# Shaping a helical minibinder against a MarR-type protein

A proline set within a helix is the most distinctive residue of this site, where leucines and alanines abound and arginines and aspartates supply charge. The target is an HTH MarR-type domain-containing protein, and the binder is an 88-residue helical minibinder.

Target sequence: MSDSIKETPNRSVCELSLDEQLCFPLYAAANATIRAYRPLLEPLGLTYPQYLVMLVLWERDGLKVTEIGRRLHLDTGTLTPLVKRLEAAGLVQRSRLVEDERCVAVTLTQDGRALQEAARGIPGTMKQTLPLDADTVAALKAGLSRLIEVSETLNGRD

Starting binder sequence: MSDREFWEFLRDAAILVLYHMVRQEYRQDPEVLKEFFRSARGVVGPEEAERLLRQAMADLERADEILEALYQRIRARVRERLRRAEAQ

Here is the predicted structure of the unmutated complex.
């Protein structure tokens, strides 16, 4: 029973293969990058997404959850568990803004601010791990930004 | 640039990222080679990717040579695409 080959397999295979090939390398590269961060972040008690939240706050403290989400391209439903874990770890505090109780601001604790020094070497270590030339990095950033923008448009931002 | 050229650029750039991570990991965890060669199927084709994976899994010293050769080929493609885009 040779049931698998009744359609136009070359055309279907090309379409599926192209999409799979384009999407899979992005997925694999992201996961590999996260794995490479793990031994650097475990001593700090951070997962990679938590590290990204801390990077945002180390640059500018006291941001609303929505502002952090805008910087990271994450909605508040994804961010809330991350921020709660950081708060439980004593690295940040959440508070409602006096002028708008619906908005939650996130501020660093003393321990959260101090953790920045322990993280200082991580970007340099990752740059040594990933020695791409500057033109390739710039083009990759621009291309990924375009992809994110298109995806956000398709998800209902008409 | 066509939509196809854009997606091929992103694929190739992502594979360059993946190469650097896989190169650090594969002696400790050879299974990461599978991720790399699966990603490279769009560059060399599925049959060649499988052949190269088998060779790399069979001899990890040869794996360095195979990975480096494919990396340089993809890097050259990325740089050429960037050169053509700048000239436009």
């Amino acid at each position: 029973m040779s049931d698998s080959i009744k359609e136009t397999p070359n055309r279907s295979v090309c379409e599926l293969s192209l999409d799979e090939q384009l999407c899979f390398p992005l997925y694999a590269a992201a996961n590999a990058t996260i794995r490479a961060y793990r031994p650097l972040l475990e001593p700090l008690g951070l997962t990679y997404p938590q590290y990204l939240v801390m990077l945002v706050l180390w640059e500018r403290d006291g941001l609303k959850v929505t502002e952090i989400g805008r910087r990271l391209h994450l909605d508040t439903g994804t961010l809330t568990p991350l921020v709660k874990r950081l708060e439980a770890a004593g690295l940040v505090q959440r508070s409602r803004l006096v002028e708008d109780e619906r908005c939650v601001a996130v501020t660093l604790t003393q321990d959260g601010r101090a953790l920045q020094e322990a993280a200082r070497g991580i970007p340099g270590t990752m740059k040594q791990t990933l020695p791409l030339d500057a033109d390739t990095v710039a083009a990759l950033k621009a291309g990924l930004s375009r992809l994110i923008e298109v995806s956000e448009t398709l998800n209902g931002r008409d | 640039m066509s939509d196809r050229e854009f997606w091929e650029f992103l694929r190739d750039a992502a594979i360059l990222v993946l190469y650097h991570m896989v190169r650090q990991e594969y002696r400790q965890d050879p299974e990461v080679l599978k991720e790399f060669f699966r990603s490279a199927r769009g560059v060399v084709g599925p049959e060649e990717a499988e052949r190269l994976l088998r060779q790399a899994m069979a001899d990890l010293e040869r794996a360095d040579e195979i990975l480096e050769a494919l990396y340089q080929r993809i890097r050259a493609r990325v740089r050429e695409r960037l050169r053509r885009a700048e000239a436009q």

All structures and binding outcomes here are computed, and none has been checked by experiment. Each step mutates the parent, the best design so far, and is compared with it.

## Step 1: A14E

Problem: Binder A14, in helix 1, rests against target P25 and L26. What does A14E do?

Solution: It is predicted to diminish binding sharply, and the variant has no reliable pose. A larger, charged side chain probably finds neither room nor a partner on this nonpolar patch. The starting design remains the parent.

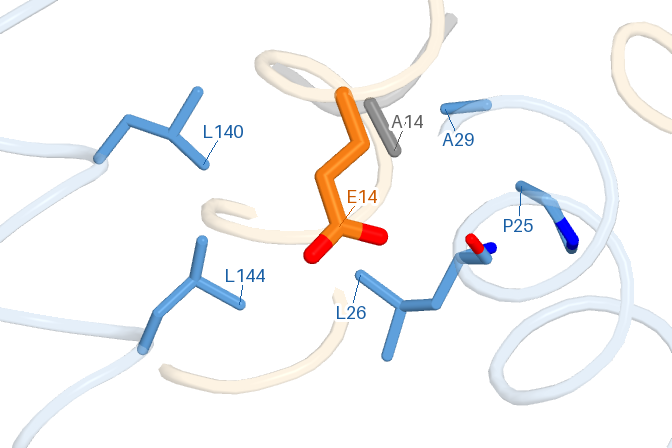
A14E near target P25 and L26, with the variant laid onto the parent's pose; in close-ups the old side chain is gray, the new one orange and target residues blue. Throughout, dashed lines are the polar contacts of just the one model drawn; some don't hold up in repeat predictions, and the text doesn't count them.

## Step 2: S39W

Problem: Binder S39, in helix 2, touches target P25. How does tryptophan fare in its place?

Solution: The modelled interaction gets weaker, and the binder's placement becomes uncertain. The bulky indole may crowd a spot that accommodates serine. The mutation is dropped.

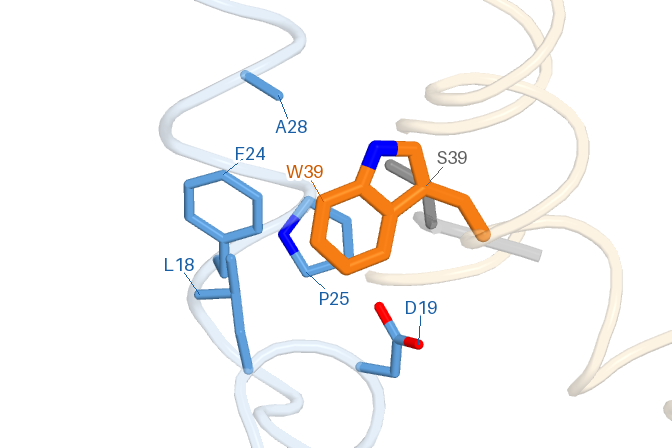
S39W with target F24, P25 and A28.

## Step 3: V17S

Problem: Binder V17, in helix 1, sits against target A29 and L130. What follows from V17S?

Solution: Computed binding goes down, with no dependable pose. Serine is smaller and polar, so it likely fills this hydrophobic space less well. Valine stays.

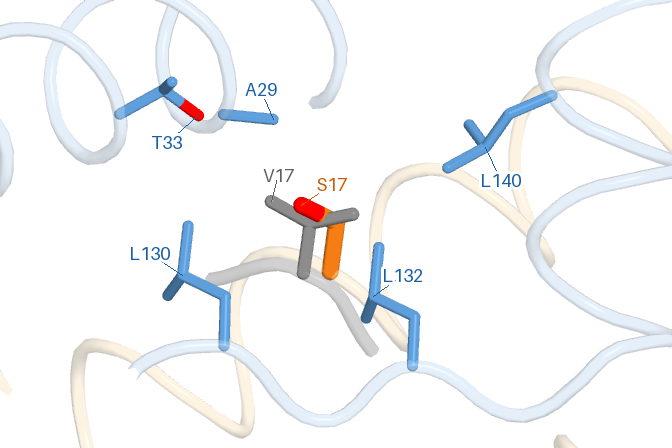
V17S with target A29, T33 and L130.

## Step 4: L10P

Problem: Binder L10, in helix 1, lies across target G143 and L144. What is the effect of L10P?

Solution: The mutation is predicted to weaken binding, and no convincing complex emerges. Proline removes leucine's nonpolar reach and lacks the backbone NH that a helix uses, and either could matter. The parent is unchanged.

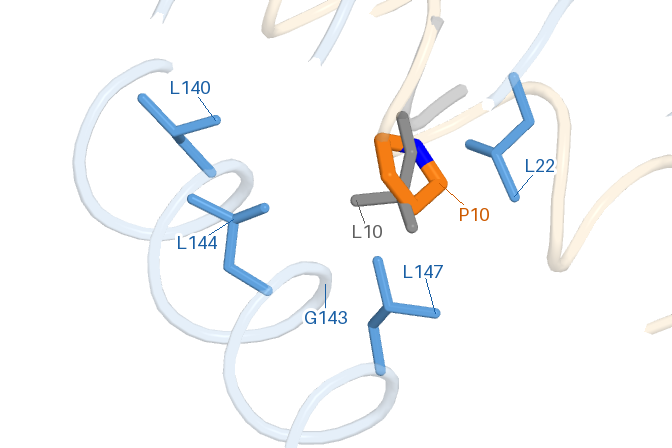
L10P with target L22, G143 and L144.

## Step 5: M21L

Problem: Binder M21, in helix 1, contacts target A32, A36, T129 and L130. How does leucine compare?

Solution: The modelled interface improves greatly. L21 keeps A32 and L130, gives up A36 and T129, and picks up T33. Elsewhere, binder R38 forms a salt bridge with target E20. The shorter, branched leucine plausibly fits more snugly than flexible methionine. This variant becomes the parent.

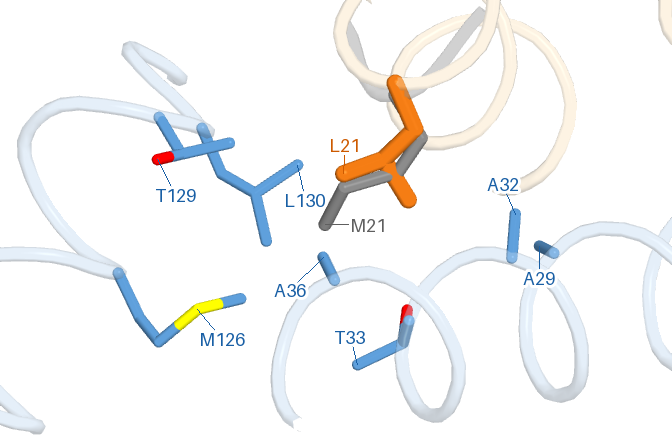
M21L with target A32, T33, A36, T129 and L130.

## Step 6: R11L/V17G

Problem: In binder helix 1, R11 lies against target Q21 and P25, and V17 against target A29. What happens with R11L/V17G?

Solution: Computed binding goes down steeply, and the pose cannot be trusted. Glycine leaves no side chain for A29 and tends to destabilize helices, while leucine lacks arginine's length and polar tip. Step 3 makes position 17 a suspect, but the two effects cannot be separated. Neither mutation is kept.

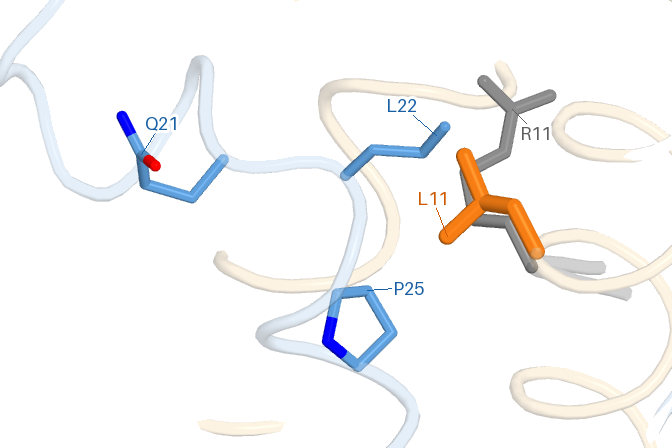
R11L with target Q21, L22 and P25.

## Step 7: G42Q

Problem: Binder G42, in helix 2, only grazes target Q21. What comes of adding a glutamine side chain?

Solution: The modelled interface deteriorates markedly. Q42 touches target D19 and hydrogen bonds to the backbone of target Q21. Binder R41 also gains a salt bridge with D19, while the one between binder R38 and target E20 disappears. The new contacts do not explain the decline, though a side chain here may disturb how helix 2 sits. Glycine stays.

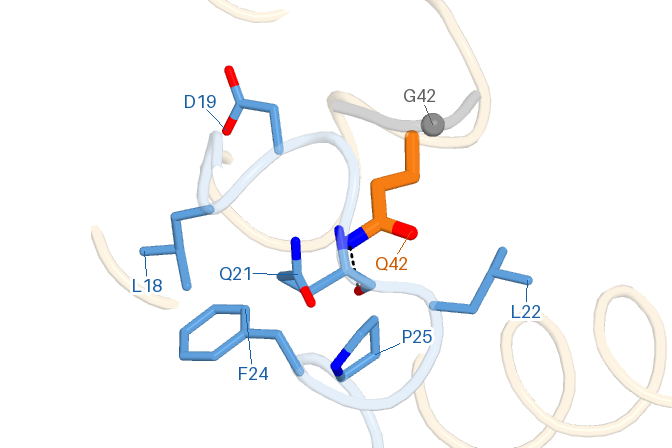
G42Q with target D19 and Q21.

## Step 8: H20F

Problem: Binder H20, in helix 1, leans on target loop residues L130 and P131. What does H20F change?

Solution: The modelled interaction stays about the same. F20 retains both contacts and adds target L132. Either ring seems able to lie along this loop, with no clear reward for extra hydrophobicity. The parent keeps histidine.

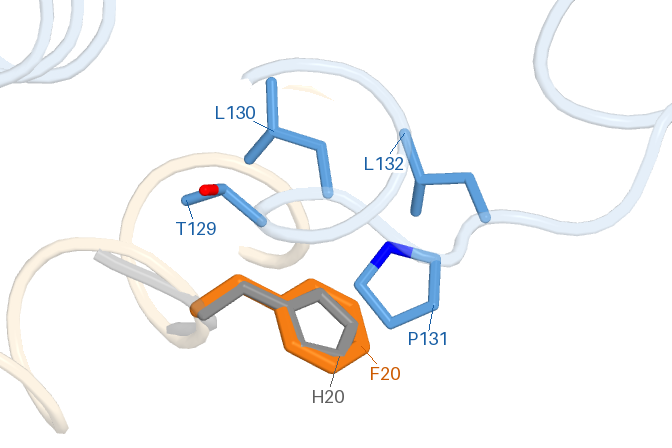
H20F with target L130, P131 and L132.

## Step 9: L16Q

Problem: Binder L16, in helix 1, brushes target L132. How does a polar glutamine fare?

Solution: Computed binding holds roughly level. Q16 touches target T136 and hydrogen bonds to it. Binder L10 gains target L140 as binder F9 loses it, and binder V17 reaches L132. Position 16 probably lies at the rim, where either chemistry is tolerated. The mutation is not carried forward.

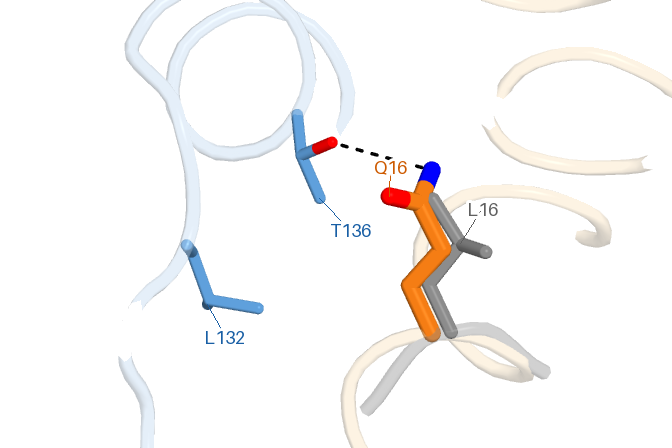
L16Q with target L132 and T136.

## Step 10: R79F

Problem: Binder R79, in helix 4, makes only faint contact with target D133 in the parent. What does R79F do?

Solution: It is predicted to weaken binding substantially. F79 finds no lasting contact with the target, and binder R38 loses its salt bridge to target E20. So faint an original contact hardly explains the drop, although removing a positive charge near target D133 and D135 may contribute. Arginine stays.

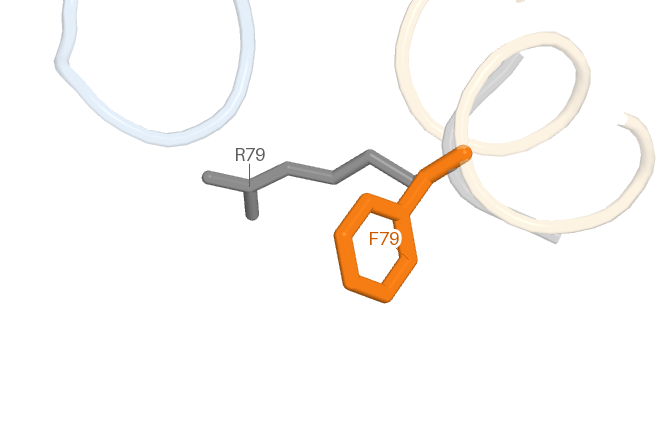
R79F, with the old binder laid onto the new pose and no target residue close enough to be drawn.

## Step 11: A13I/L18V

Problem: In binder helix 1, A13 touches target L140 and L18 touches target A28. What results from enlarging one and shrinking the other with A13I/L18V?

Solution: The pair is predicted to boost binding. I13 spans target T136, A139 and L140, while V18 meets target A28 and A29. Binder I15 gains target P25, binder R79 pairs with target D135, and binder F9 loses L140. Isoleucine may fill spare room while valine lets the helix settle closer, but neither can be credited alone. The salt bridge from binder R38 to target E20 also goes, so it appears dispensable. Both mutations join the parent.

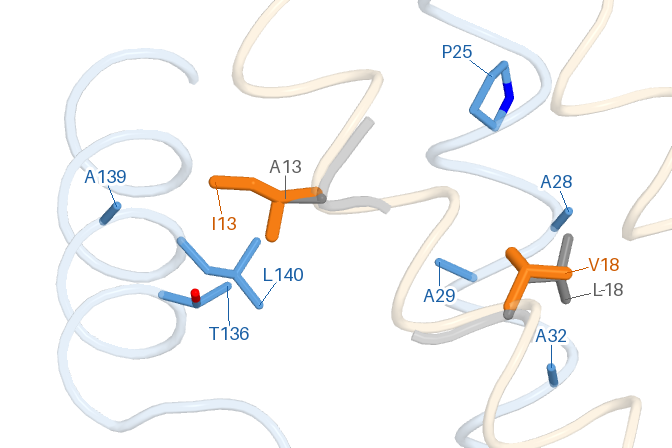
A13I/L18V with target A28, A29, T136, A139 and L140.

## Step 12: V17F/H20N

Problem: Binder V17 contacts target A29, and binder H20, a helical turn away, lines target L130, P131 and L132. How does V17F/H20N fare?

Solution: The modelled interaction gets much weaker, and no well-defined pose remains. Phenylalanine may overfill a space suited to valine, and asparagine removes the ring that lay along the loop. Either could be responsible, and both are discarded.

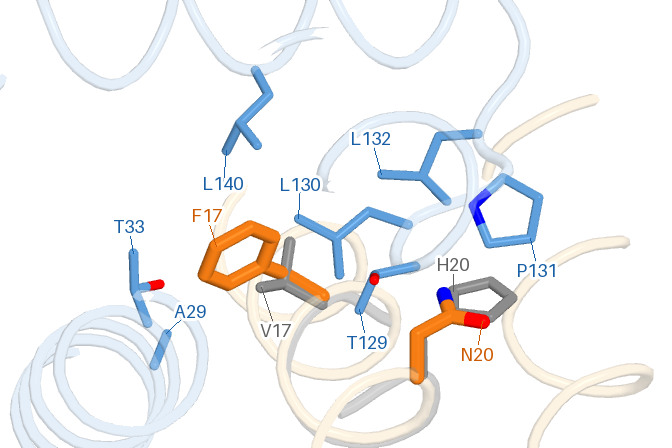
V17F/H20N with target A29, L130, P131 and L132.

## Step 13: R38M

Problem: Binder R38, in helix 2, now rests on target F24. What is the effect of uncharged methionine?

Solution: Computed binding is essentially unchanged. M38 also rests on F24, while binder I15 loses target P25. This suggests that a long aliphatic stem serves here with or without a charge. The parent retains arginine.

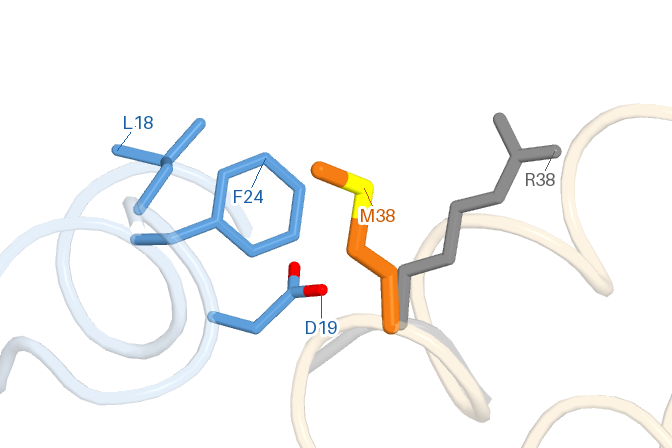
R38M with target L18, D19 and F24.

## Step 14: F9L

Problem: Binder F9, in helix 1, sits against target A139. What does F9L do?

Solution: It is predicted to strengthen binding. L9 itself scarcely reaches A139, but binder W7 trades target L22 for target L18 and R146, and binder L10 gains target L144. Binder R75 loses its salt bridge with target D133. The benefit is probably indirect, with the smaller side chain letting its neighbours seat better. This variant is the new parent.

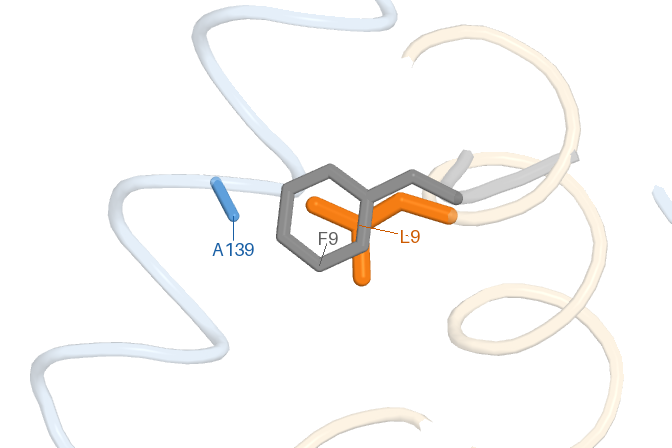
F9L with target A139.

## Step 15: E25Y

Problem: Binder E25, in helix 1, forms a salt bridge with target R35. How does tyrosine compare?

Solution: The modelled interface deteriorates. Y25 only skims target A36 and P39. Binder W7 loses target L18 and binder E35 loses target A28, although binder R75 regains target D133. Giving up the charge pair with R35 is the likely cost, so glutamate stays.

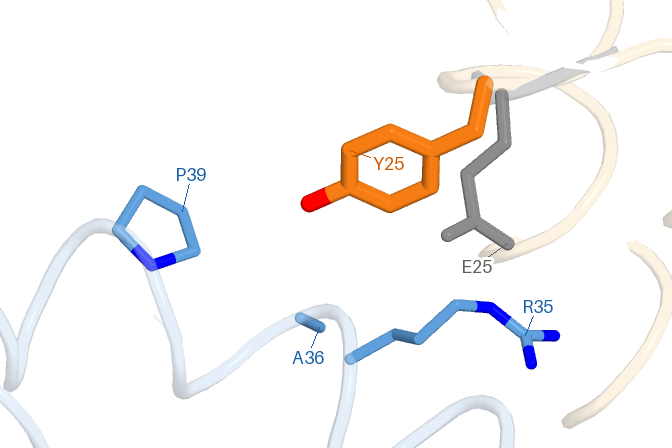
E25Y with target R35, A36 and P39.

## Step 16: V18I/E25P

Problem: Binder V18 touches target A28 and A29, and binder E25 pairs with target R35. What follows from V18I/E25P?

Solution: Together they are predicted to diminish binding greatly. I18 keeps valine's contacts, but P25 of the binder makes no stable contact. Binder W7 loses target L18, and binder L10 shifts from target L22 and L144 to L140. Binder A14 gains target L26, and binder R75 pairs with target D133. As in step 15, the lost salt bridge with R35 is a likely factor, and proline may also distort helix 1. A share for isoleucine cannot be excluded. Neither is kept.

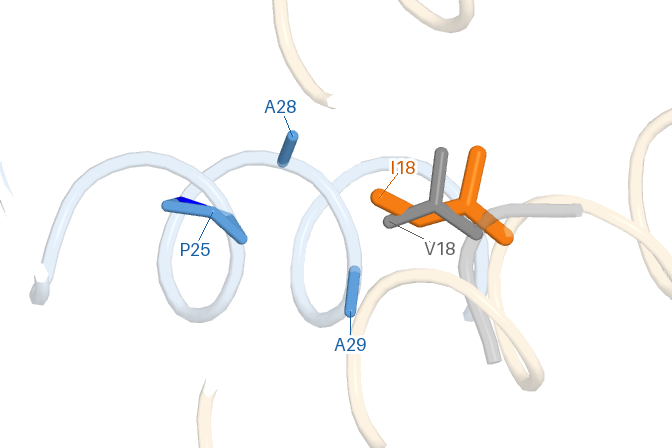
V18I with target P25, A28 and A29.

## Step 17: L10Q/S39F

Problem: Binder L10 contacts target L22, G143 and L144, while binder S39 touches target F24 and P25. What does L10Q/S39F do?

Solution: Computed binding goes down by a wide margin. Q10 retains only G143, while F39 keeps serine's partners and adds target A28. Binder W7 moves from target L18 to L22, and binder R11 loses its hydrogen bond and packing with target Q21. Binder H20 gains a hydrogen bond to the backbone of target P131, and binder R41 a salt bridge with target D19. Lost leucine packing and aromatic bulk at position 39 echo steps 4 and 2, so both may contribute. The parent stands.

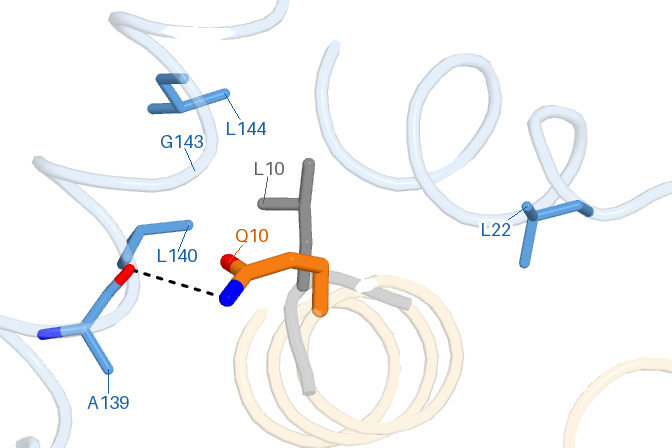
L10Q with target L22, G143 and L144.

## The resulting design

The best design is the variant from step 14, carrying F9L/A13I/L18V/M21L. Its modelled interaction is much stronger than that of the starting design, and its interface is predicted with confidence.

Final binder sequence: MSDREFWELLRDIAILVVYHLVRQEYRQDPEVLKEFFRSARGVVGPEEAERLLRQAMADLERADEILEALYQRIRARVRERLRRAEAQ

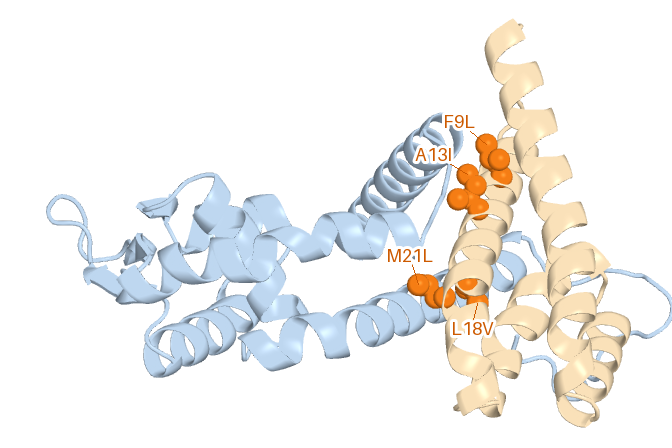
The whole final complex, with the target pale blue, the binder pale orange and side chains that differ from the start as orange spheres.

## What this target wants

The predictions favor a nonpolar face on binder helix 1, with each side chain sized to its place. Binder F6 and W7 cover the region around target G143, R146 and L147, and L10 reaches target L22, G143 and L144. Small A14 suits target P25, mid-sized V17 suits target A29 and L130, and leucine is much preferred to methionine at position 21, against target A32 and T33. Binder I13 and V18 are favored as a pair, and leucine is preferred to phenylalanine at position 9.

Around this face, the models favor glutamate at binder position 25, opposite target R35, and arginine at 79, near target D133 and D135. Helix 2 fares best with small residues at 39 and 42. Binder positions 16, 20 and 38 tolerate glutamine, phenylalanine and methionine, respectively, without predicted gain.

The predictions argue against charge at binder position 14, polar replacements at 10 and 17, proline within helix 1, and added bulk at 39 or 42. Enlarging V17 is also suspect, though that was tried only alongside another mutation. Throughout, a close fit appears to matter more than simply adding contacts.